The target is the chemotaxis protein CheW from Clostridia.

Target sequence: MLNQIVIFKLNDEEFCVDIMDVLEIIRMQTITKVPDVPSFVEGIINLRGTVIPIIDLKKRLKLKLTNYDDDTRIIIIKINEKSVGFIVDSVTEVLHVENGSIKEAPDIIAGIGKEYIESVVSYDDRLIINLDLEKILTENEKKEIEEM

Starting nanobody, numbered sequentially along the chain: EVQLVESGGRLVRTGGSLRLSCAASGYTYRPYSSGWFRQAPGKEREVVAAIYGFDGSTWYADSVKGRFTISRDNAKNTVYLQMNSLKPEDTAVYYCARFLVFDDDGEPDDPLTYWGQGTQVTVSS

Computed backbone of the complex, before any changes:
Amino acid sequence: MLNQIVIFKLNDEEFCVDIMDVLEIIRMQTITKVPDVPSFVEGIINLRGTVIPIIDLKKRLKLKLTNYDDDTRIIIIKINEKSVGFIVDSVTEVLHVENGSIKEAPDIIAGIGKEYIESVVSYDDRLIINLDLEKILTENEKKEIEEM
Amino acid sequence: EVQLVESGGRLVRTGGSLRLSCAASGYTYRPYSSGWFRQAPGKEREVVAAIYGFDGSTWYADSVKGRFTISRDNAKNTVYLQMNSLKPEDTAVYYCARFLVFDDDGEPDDPLTYWGQGTQVTVSS
């Protein structure tokens, strides 16, 4: 059950993930390109001895791409047994959410299909899109990342 | 809501040892990193030590490396700073913090950081 969320932005839209799924949030680092990877994989980073594959979330969701800047962050999430980093435009806030504010997603919102969306959070006149972390990558893509 | 309470600060003699504790209430989860910061009179707050939630690795400022040890007890939701071979220049208010974004230049980004109220450590000659 969703209780606390980390708010991040992609372009002008607010998204969130369950804070319990977040391992760490870091500033942008130099990303090392890895040969023969899917187009949505930017490469890897070395975070204190651990190799973490990095995915540009806007590329994955087929959203408008913009340049990285000083607000750009990488959200590190555990998917199965693997740590995966997602590039986002900024991370702004942690909110406590109540069950009454969680609503079913429409078929499409912010140009994103419902298959990636767990729910929508209505908070203080804001509409925050809760992404379904398990559906961001296909089972085959998860295998590809595990084999990197 | 997360509340952090430091304890253990007191007056000690040069060469002495002290253990600080930082207990968290509200919720327990493993993704937050934890750190100890200090602020001496007339100086800016500086990071002393950190332990990362992701992998449990540690980091120490050069001024305390070899003398201070950060550790955690996840069952008690508590982070410790063991301070040995204390020097007068270690005199400061010590703050614990929990943070999602680590910034080693000593300016952790609010709003993703929770701070305790501080505990005074005084090291006499």

Every structure and every effect on binding described here comes from a computational model and its assessment of the interface, with nothing measured.

The first variant puts S57D into CDR2 of the binder, replacing a serine that hydrogen-bonds to target R48. Predicted affinity rises, and this becomes the baseline. The aspartate only grazes R48. Elsewhere, binder P31 picks up target I19 and binder L112 picks up target T92, while binder L100 loses its backbone hydrogen bond with target I25. A negative charge near an arginine may help, but the contacts give no clear explanation.

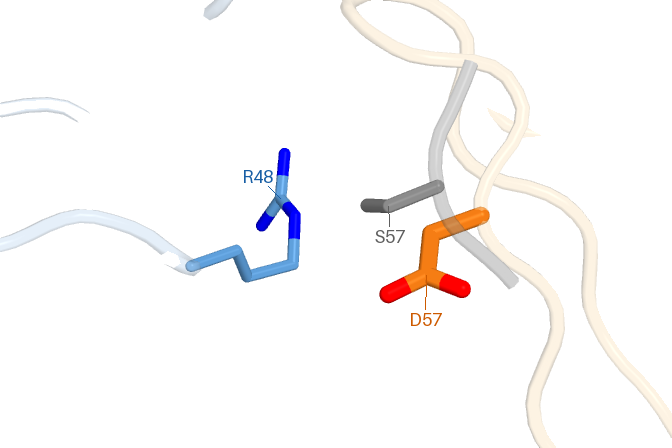
S57D beside target R48, with the old side chain in gray, the new one in orange and the target in blue. Throughout, dashed lines are the polar contacts of just the one model drawn; the text counts only contacts that most of the models share.

In CDR1, P31A removes a proline that rests against target I19 and V22. The mutation is predicted to be neutral, so the proline stays. Alanine keeps V22 and lets go of I19, which suggests that the ring's contact there is worth little.

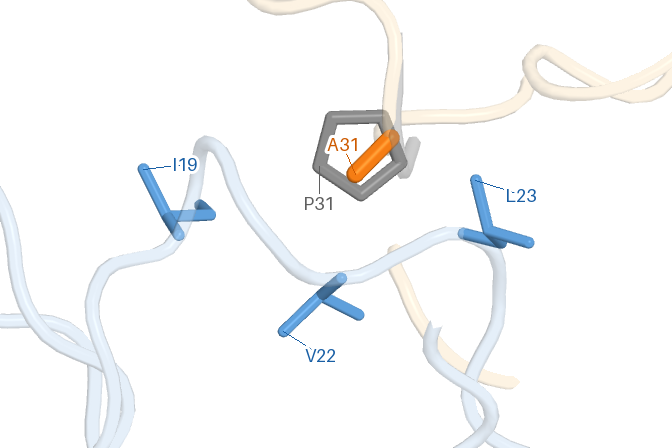
P31A with target I19, V22 and L23.

Next door, Y32F takes the hydroxyl off a binder tyrosine lying against target I19. This variant is inferior by the score and is dropped. Phenylalanine still reaches I19, though binder L112 comes away from target T92. The hydroxyl seems to contribute something, but no contact shows what.

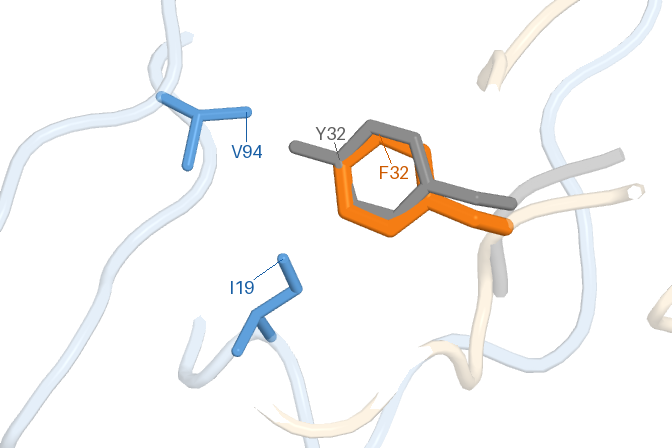
Y32F with target I19 and V94.

P108V changes a CDR3 proline that has no consistent contact with the target. Predicted affinity rises sharply, and the mutation joins S57D in the baseline. The backbone of the new valine hydrogen-bonds to target R27, which also gains packing from binder V101 and a salt bridge from binder D109. Removing the proline's constraint probably lets the loop settle around this arginine, so the benefit may owe more to the backbone than to the valine side chain.

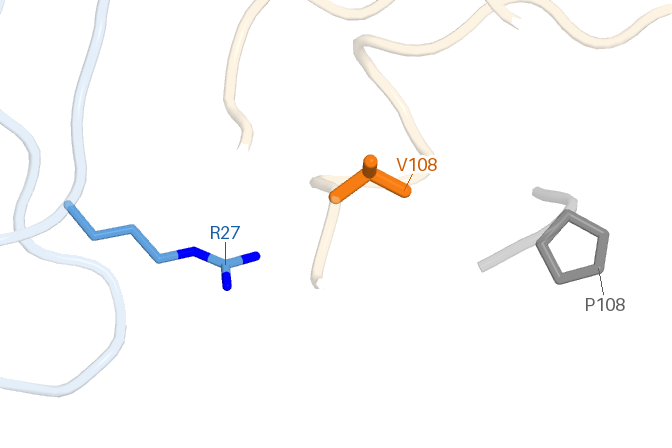
P108V near target R27, with the old binder laid onto the new pose.

Back in CDR2, D55S replaces an aspartate that forms a salt bridge with target R48. The predicted effect is negative, and the aspartate is retained. Serine hardly reaches the arginine. Binder D57 takes over the salt bridge and binder Y29 gains target Q4 and I19, yet these do not make up the loss. Position 55 appears to be the better place from which to offer R48 a carboxylate.

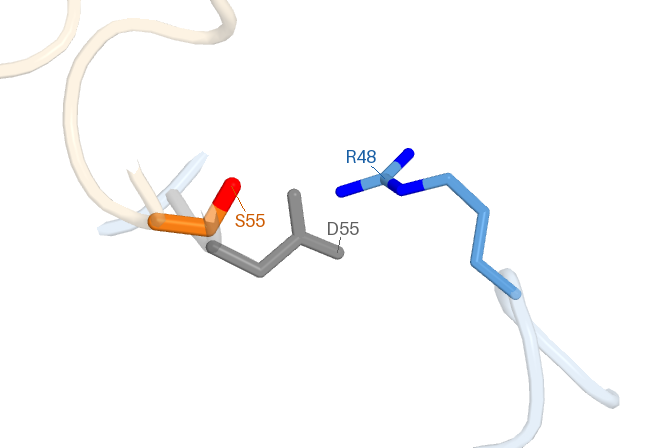
D55S beside target R48.

D57T removes the binder's nearby carboxylate, which only brushes target R48 in the baseline. Predicted affinity holds level, and the baseline stands. Threonine sits against the arginine, perhaps trading a loose electrostatic attraction for a little packing.

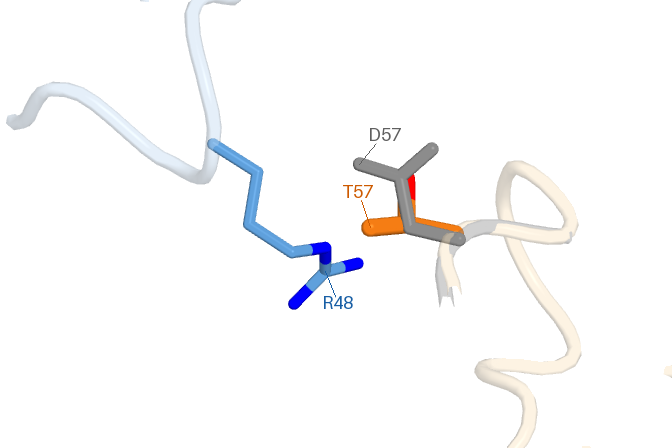
D57T beside target R48.

R30K swaps one basic residue for another in CDR1, where the arginine makes glancing contact with target M20. The score does not separate the two designs, so the arginine remains. Lysine makes an equally faint contact with target L23, and binder Y29 settles against target Q4, I19 and M20. Neither basic side chain seems to bear much of the load.

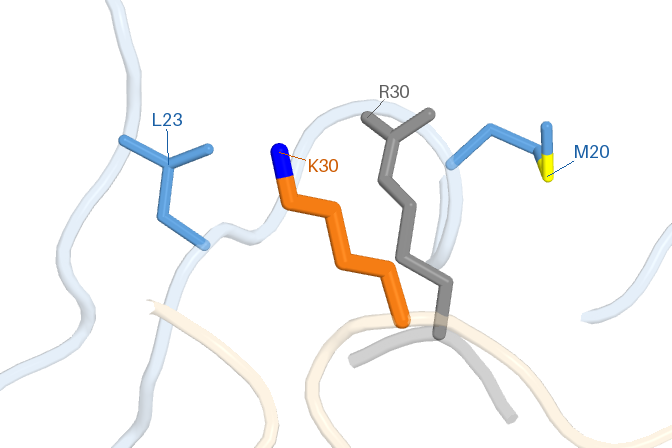
R30K with target M20 and L23.

In CDR3, L100H puts a polar ring in place of a leucine that leans on target I25. It is predicted to be strongly deleterious and is discarded. Histidine actually touches both I19 and I25 of the target and forms a backbone hydrogen bond with the latter, while binder F54 gains target T50, I52 and S83. However, binder P31 loses target I19 and V22, and binder V108 loses its hydrogen bond to target R27. Histidine probably suits these aliphatic partners poorly and shifts the other loops, so new contacts need not mean a better fit.

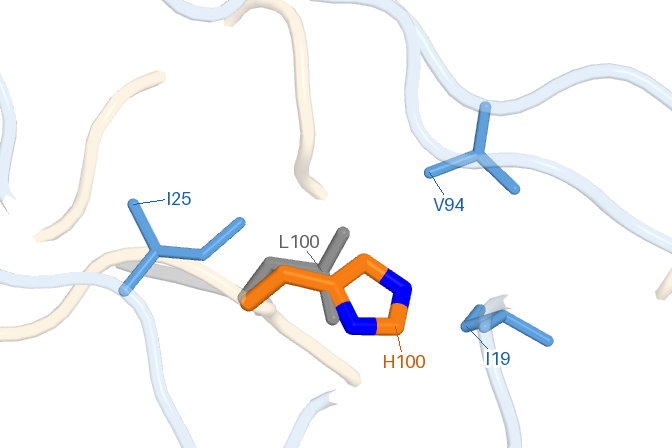
L100H with target I19, I25 and V94.

D57S restores the binder's original serine in place of the aspartate at the fringe of target R48. The predicted effect is negligible, and D57 is kept. Serine recovers its hydrogen bond to R48, and the backbone of binder E107 gains one to target R27. Aspartate's earlier advantage is no longer evident with P108V present.

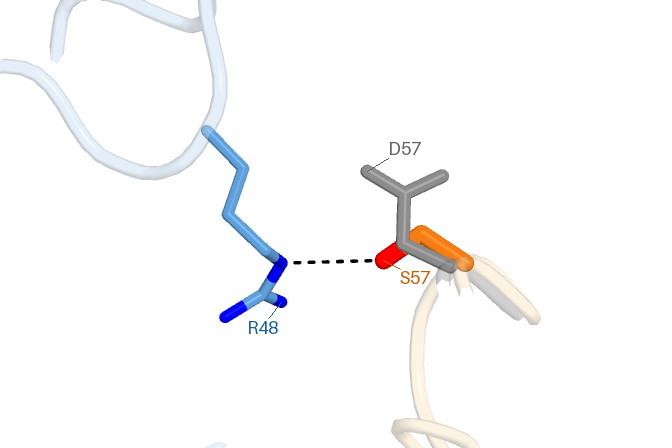
D57S beside target R48.

P31A is now tried on the baseline carrying P108V, where the binder's proline contacts target I19, V22 and L23. The variant is superior by the score and becomes the baseline. Alanine keeps only V22, and binder V108 loses its hydrogen bond to target R27, but binder Y29 now lies against target Q4, I19 and M20. A more flexible CDR1 may seat that tyrosine better, although R30K produces the same tyrosine contacts without a benefit. Since P31A is neutral on the earlier baseline, its value seems to depend on the rest of the design.

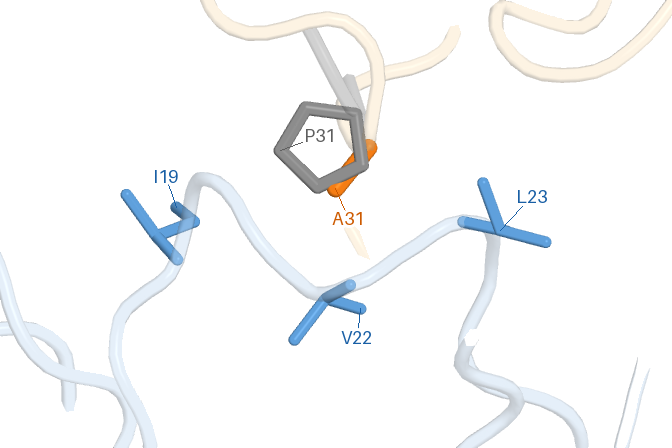
P31A with target I19, V22 and L23.

P111R introduces a positive charge at a CDR3 proline that just skims target T92. Predicted affinity is essentially unchanged, and the mutation is not adopted. Arginine makes only marginal contact with target V91 and T92. Binder D109 loses its salt bridges to target R27 and R73, and binder E107 its hydrogen bond to R27, so these links are apparently either dispensable or compensated.

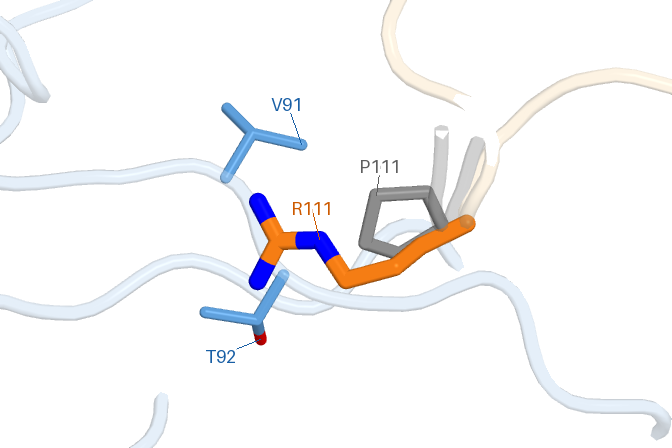
P111R with target V91 and T92.

Y29F removes the hydroxyl from the CDR1 tyrosine that spans target Q4, I19 and M20. Predicted affinity falls steeply, so the tyrosine stays. Phenylalanine finds no lasting contact, and the losses spread: binder A31, F54 and D57 part from target V22, L47 and R48, respectively, although binder Y52 gains target E24. The hydroxyl may hold the ring in a position that supports the wider pose, though no specific hydrogen bond accounts for this.

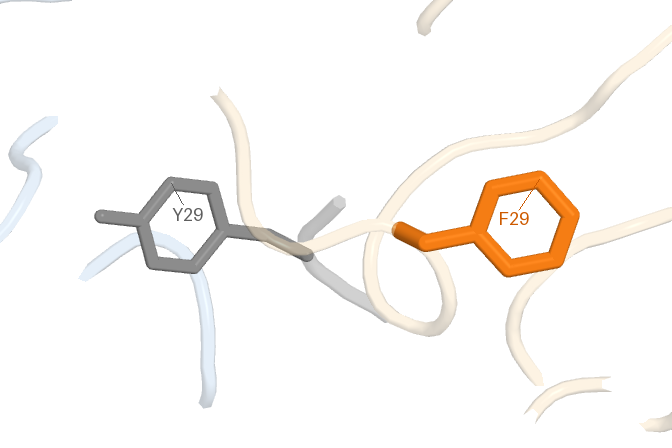
Y29F, with the old binder laid onto the new pose and no target residue close enough to draw.

E107H alters a CDR3 glutamate whose backbone hydrogen-bonds to target R27. This is predicted to be neutral, leaving the baseline as it is. Histidine retains only a light touch on R27, so neither that bond nor the glutamate's charge looks essential.

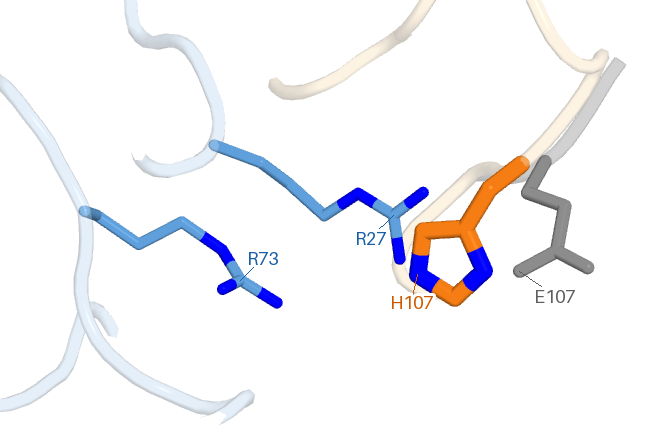
E107H with target R27 and R73.

V101Q places a longer, polar side chain where a binder valine nestles against target I25 and R27. The predicted effect is negative, and valine is kept. Glutamine holds I25 but not R27. Binder L100 regains its backbone hydrogen bond with target I25, while binder E107 loses its own to target R27. A compact, branched hydrophobe probably fits better against the isoleucine and the arginine's aliphatic stem.

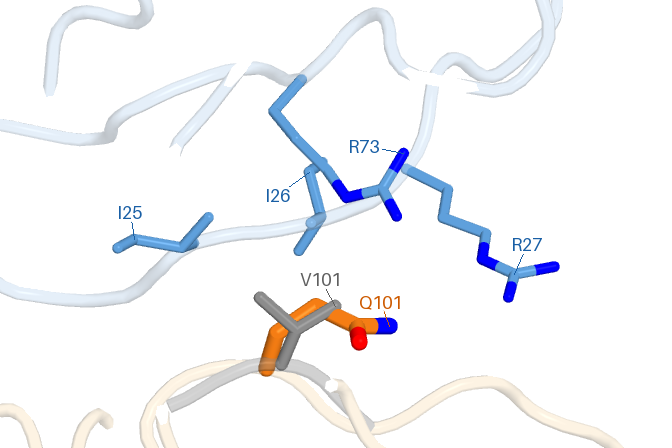
V101Q with target I25, I26, R27 and R73.

In CDR2, F54P replaces an aromatic ring that covers target L23, E24 and L47. By the score the variant is inferior, and it is set aside. Proline reaches only E24. Binder D57 gains a salt bridge to target R48 and binder V108 a backbone hydrogen bond to target R27, but losing both leucines likely costs more, and proline may also strain the loop.

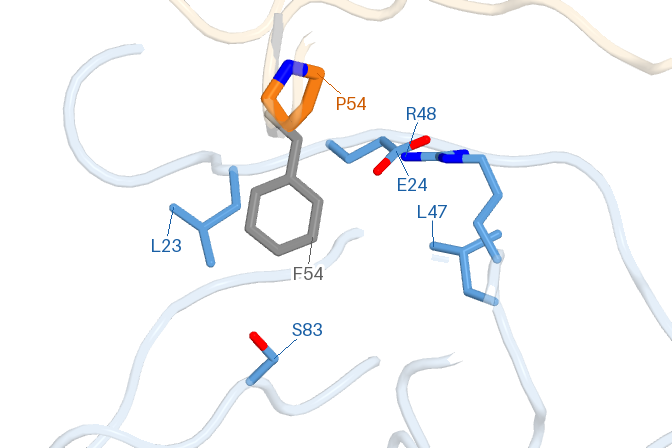
F54P with target L23, E24, L47, R48 and S83.

V101M exchanges the binder valine on target I25 and R27 for a longer side chain that is still nonpolar. Predicted affinity falls, and the baseline is unchanged. Methionine keeps both partners and adds target I26, while binder E107 again loses its hydrogen bond to target R27. With glutamine and methionine both unfavorable, shape appears to matter here beyond hydrophobicity alone.

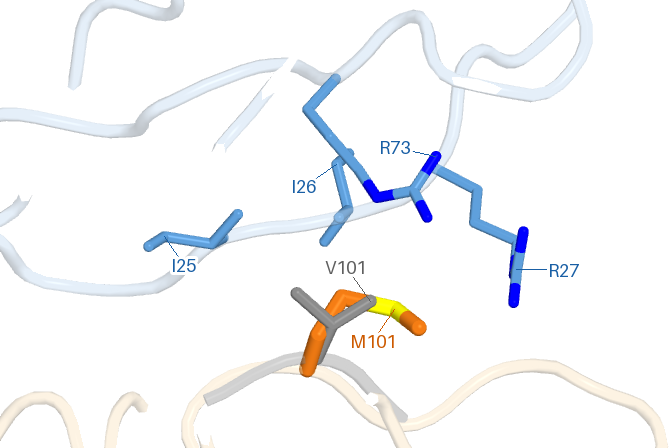
V101M with target I25, I26, R27 and R73.

Y29M substitutes a flexible chain for the binder's aromatic ring on target Q4, I19 and M20. The mutation is predicted to be strongly deleterious and is not kept. Like phenylalanine, methionine fails to settle on the target. Binder A31 and F54 again lose target V22 and L47, and binder E107 loses its bond to target R27. The site seems to need tyrosine's ring and hydroxyl together.

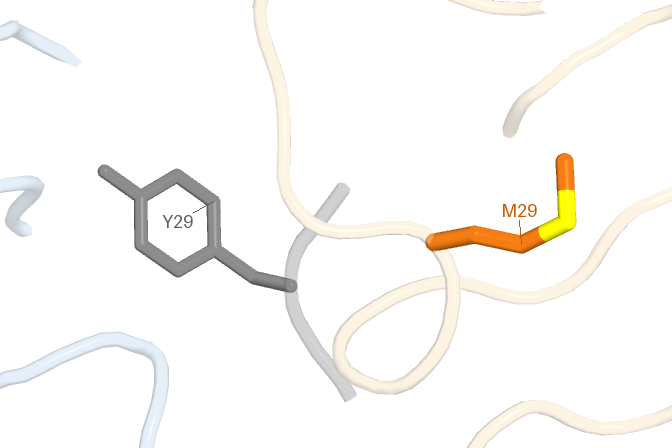
Y29M, with the old binder laid onto the new pose and no target residue near enough to show.

The best design overall carries P31A, S57D and P108V. It is far superior to the starting nanobody by the score, and its interface is modelled with confidence.

Final sequence: EVQLVESGGRLVRTGGSLRLSCAASGYTYRAYSSGWFRQAPGKEREVVAAIYGFDGDTWYADSVKGRFTISRDNAKNTVYLQMNSLKPEDTAVYYCARFLVFDDDGEVDDPLTYWGQGTQVTVSS

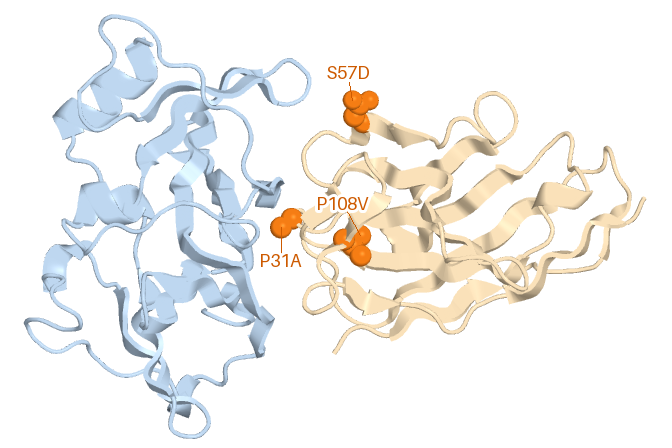
The final complex, with CheW in pale blue, the nanobody in pale orange and the side chains changed by P31A, S57D and P108V as orange spheres.

For this face of CheW, the predictions favor well-fitted hydrophobic side chains flanked by acids that meet the target's arginines. CDR1 does best with tyrosine at 29, against target Q4, I19 and M20, and another at 32, against target I19. In CDR2, the preference is for phenylalanine at 54 over target L23, E24 and L47, and aspartate at 55 paired with target R48. CDR3 is best served by leucine at 100 on target I25 and a compact valine at 101 on target I25 and R27. Binder D103 and D109 form salt bridges to target R27, and D109 also to target R73, though neither is tested by mutation.

The predictions also favor replacing proline with valine at binder position 108 and, once that is done, with alanine at 31. Binder positions 30, 107 and 111 tolerate the substitutions tried, as does 57 once V108 is present. The changes to avoid in the binder, as modelled, are removing the tyrosine hydroxyl at 29 or 32, giving up the ring at 29 or 54, neutralizing 55, placing a polar ring at 100 and lengthening the side chain at 101.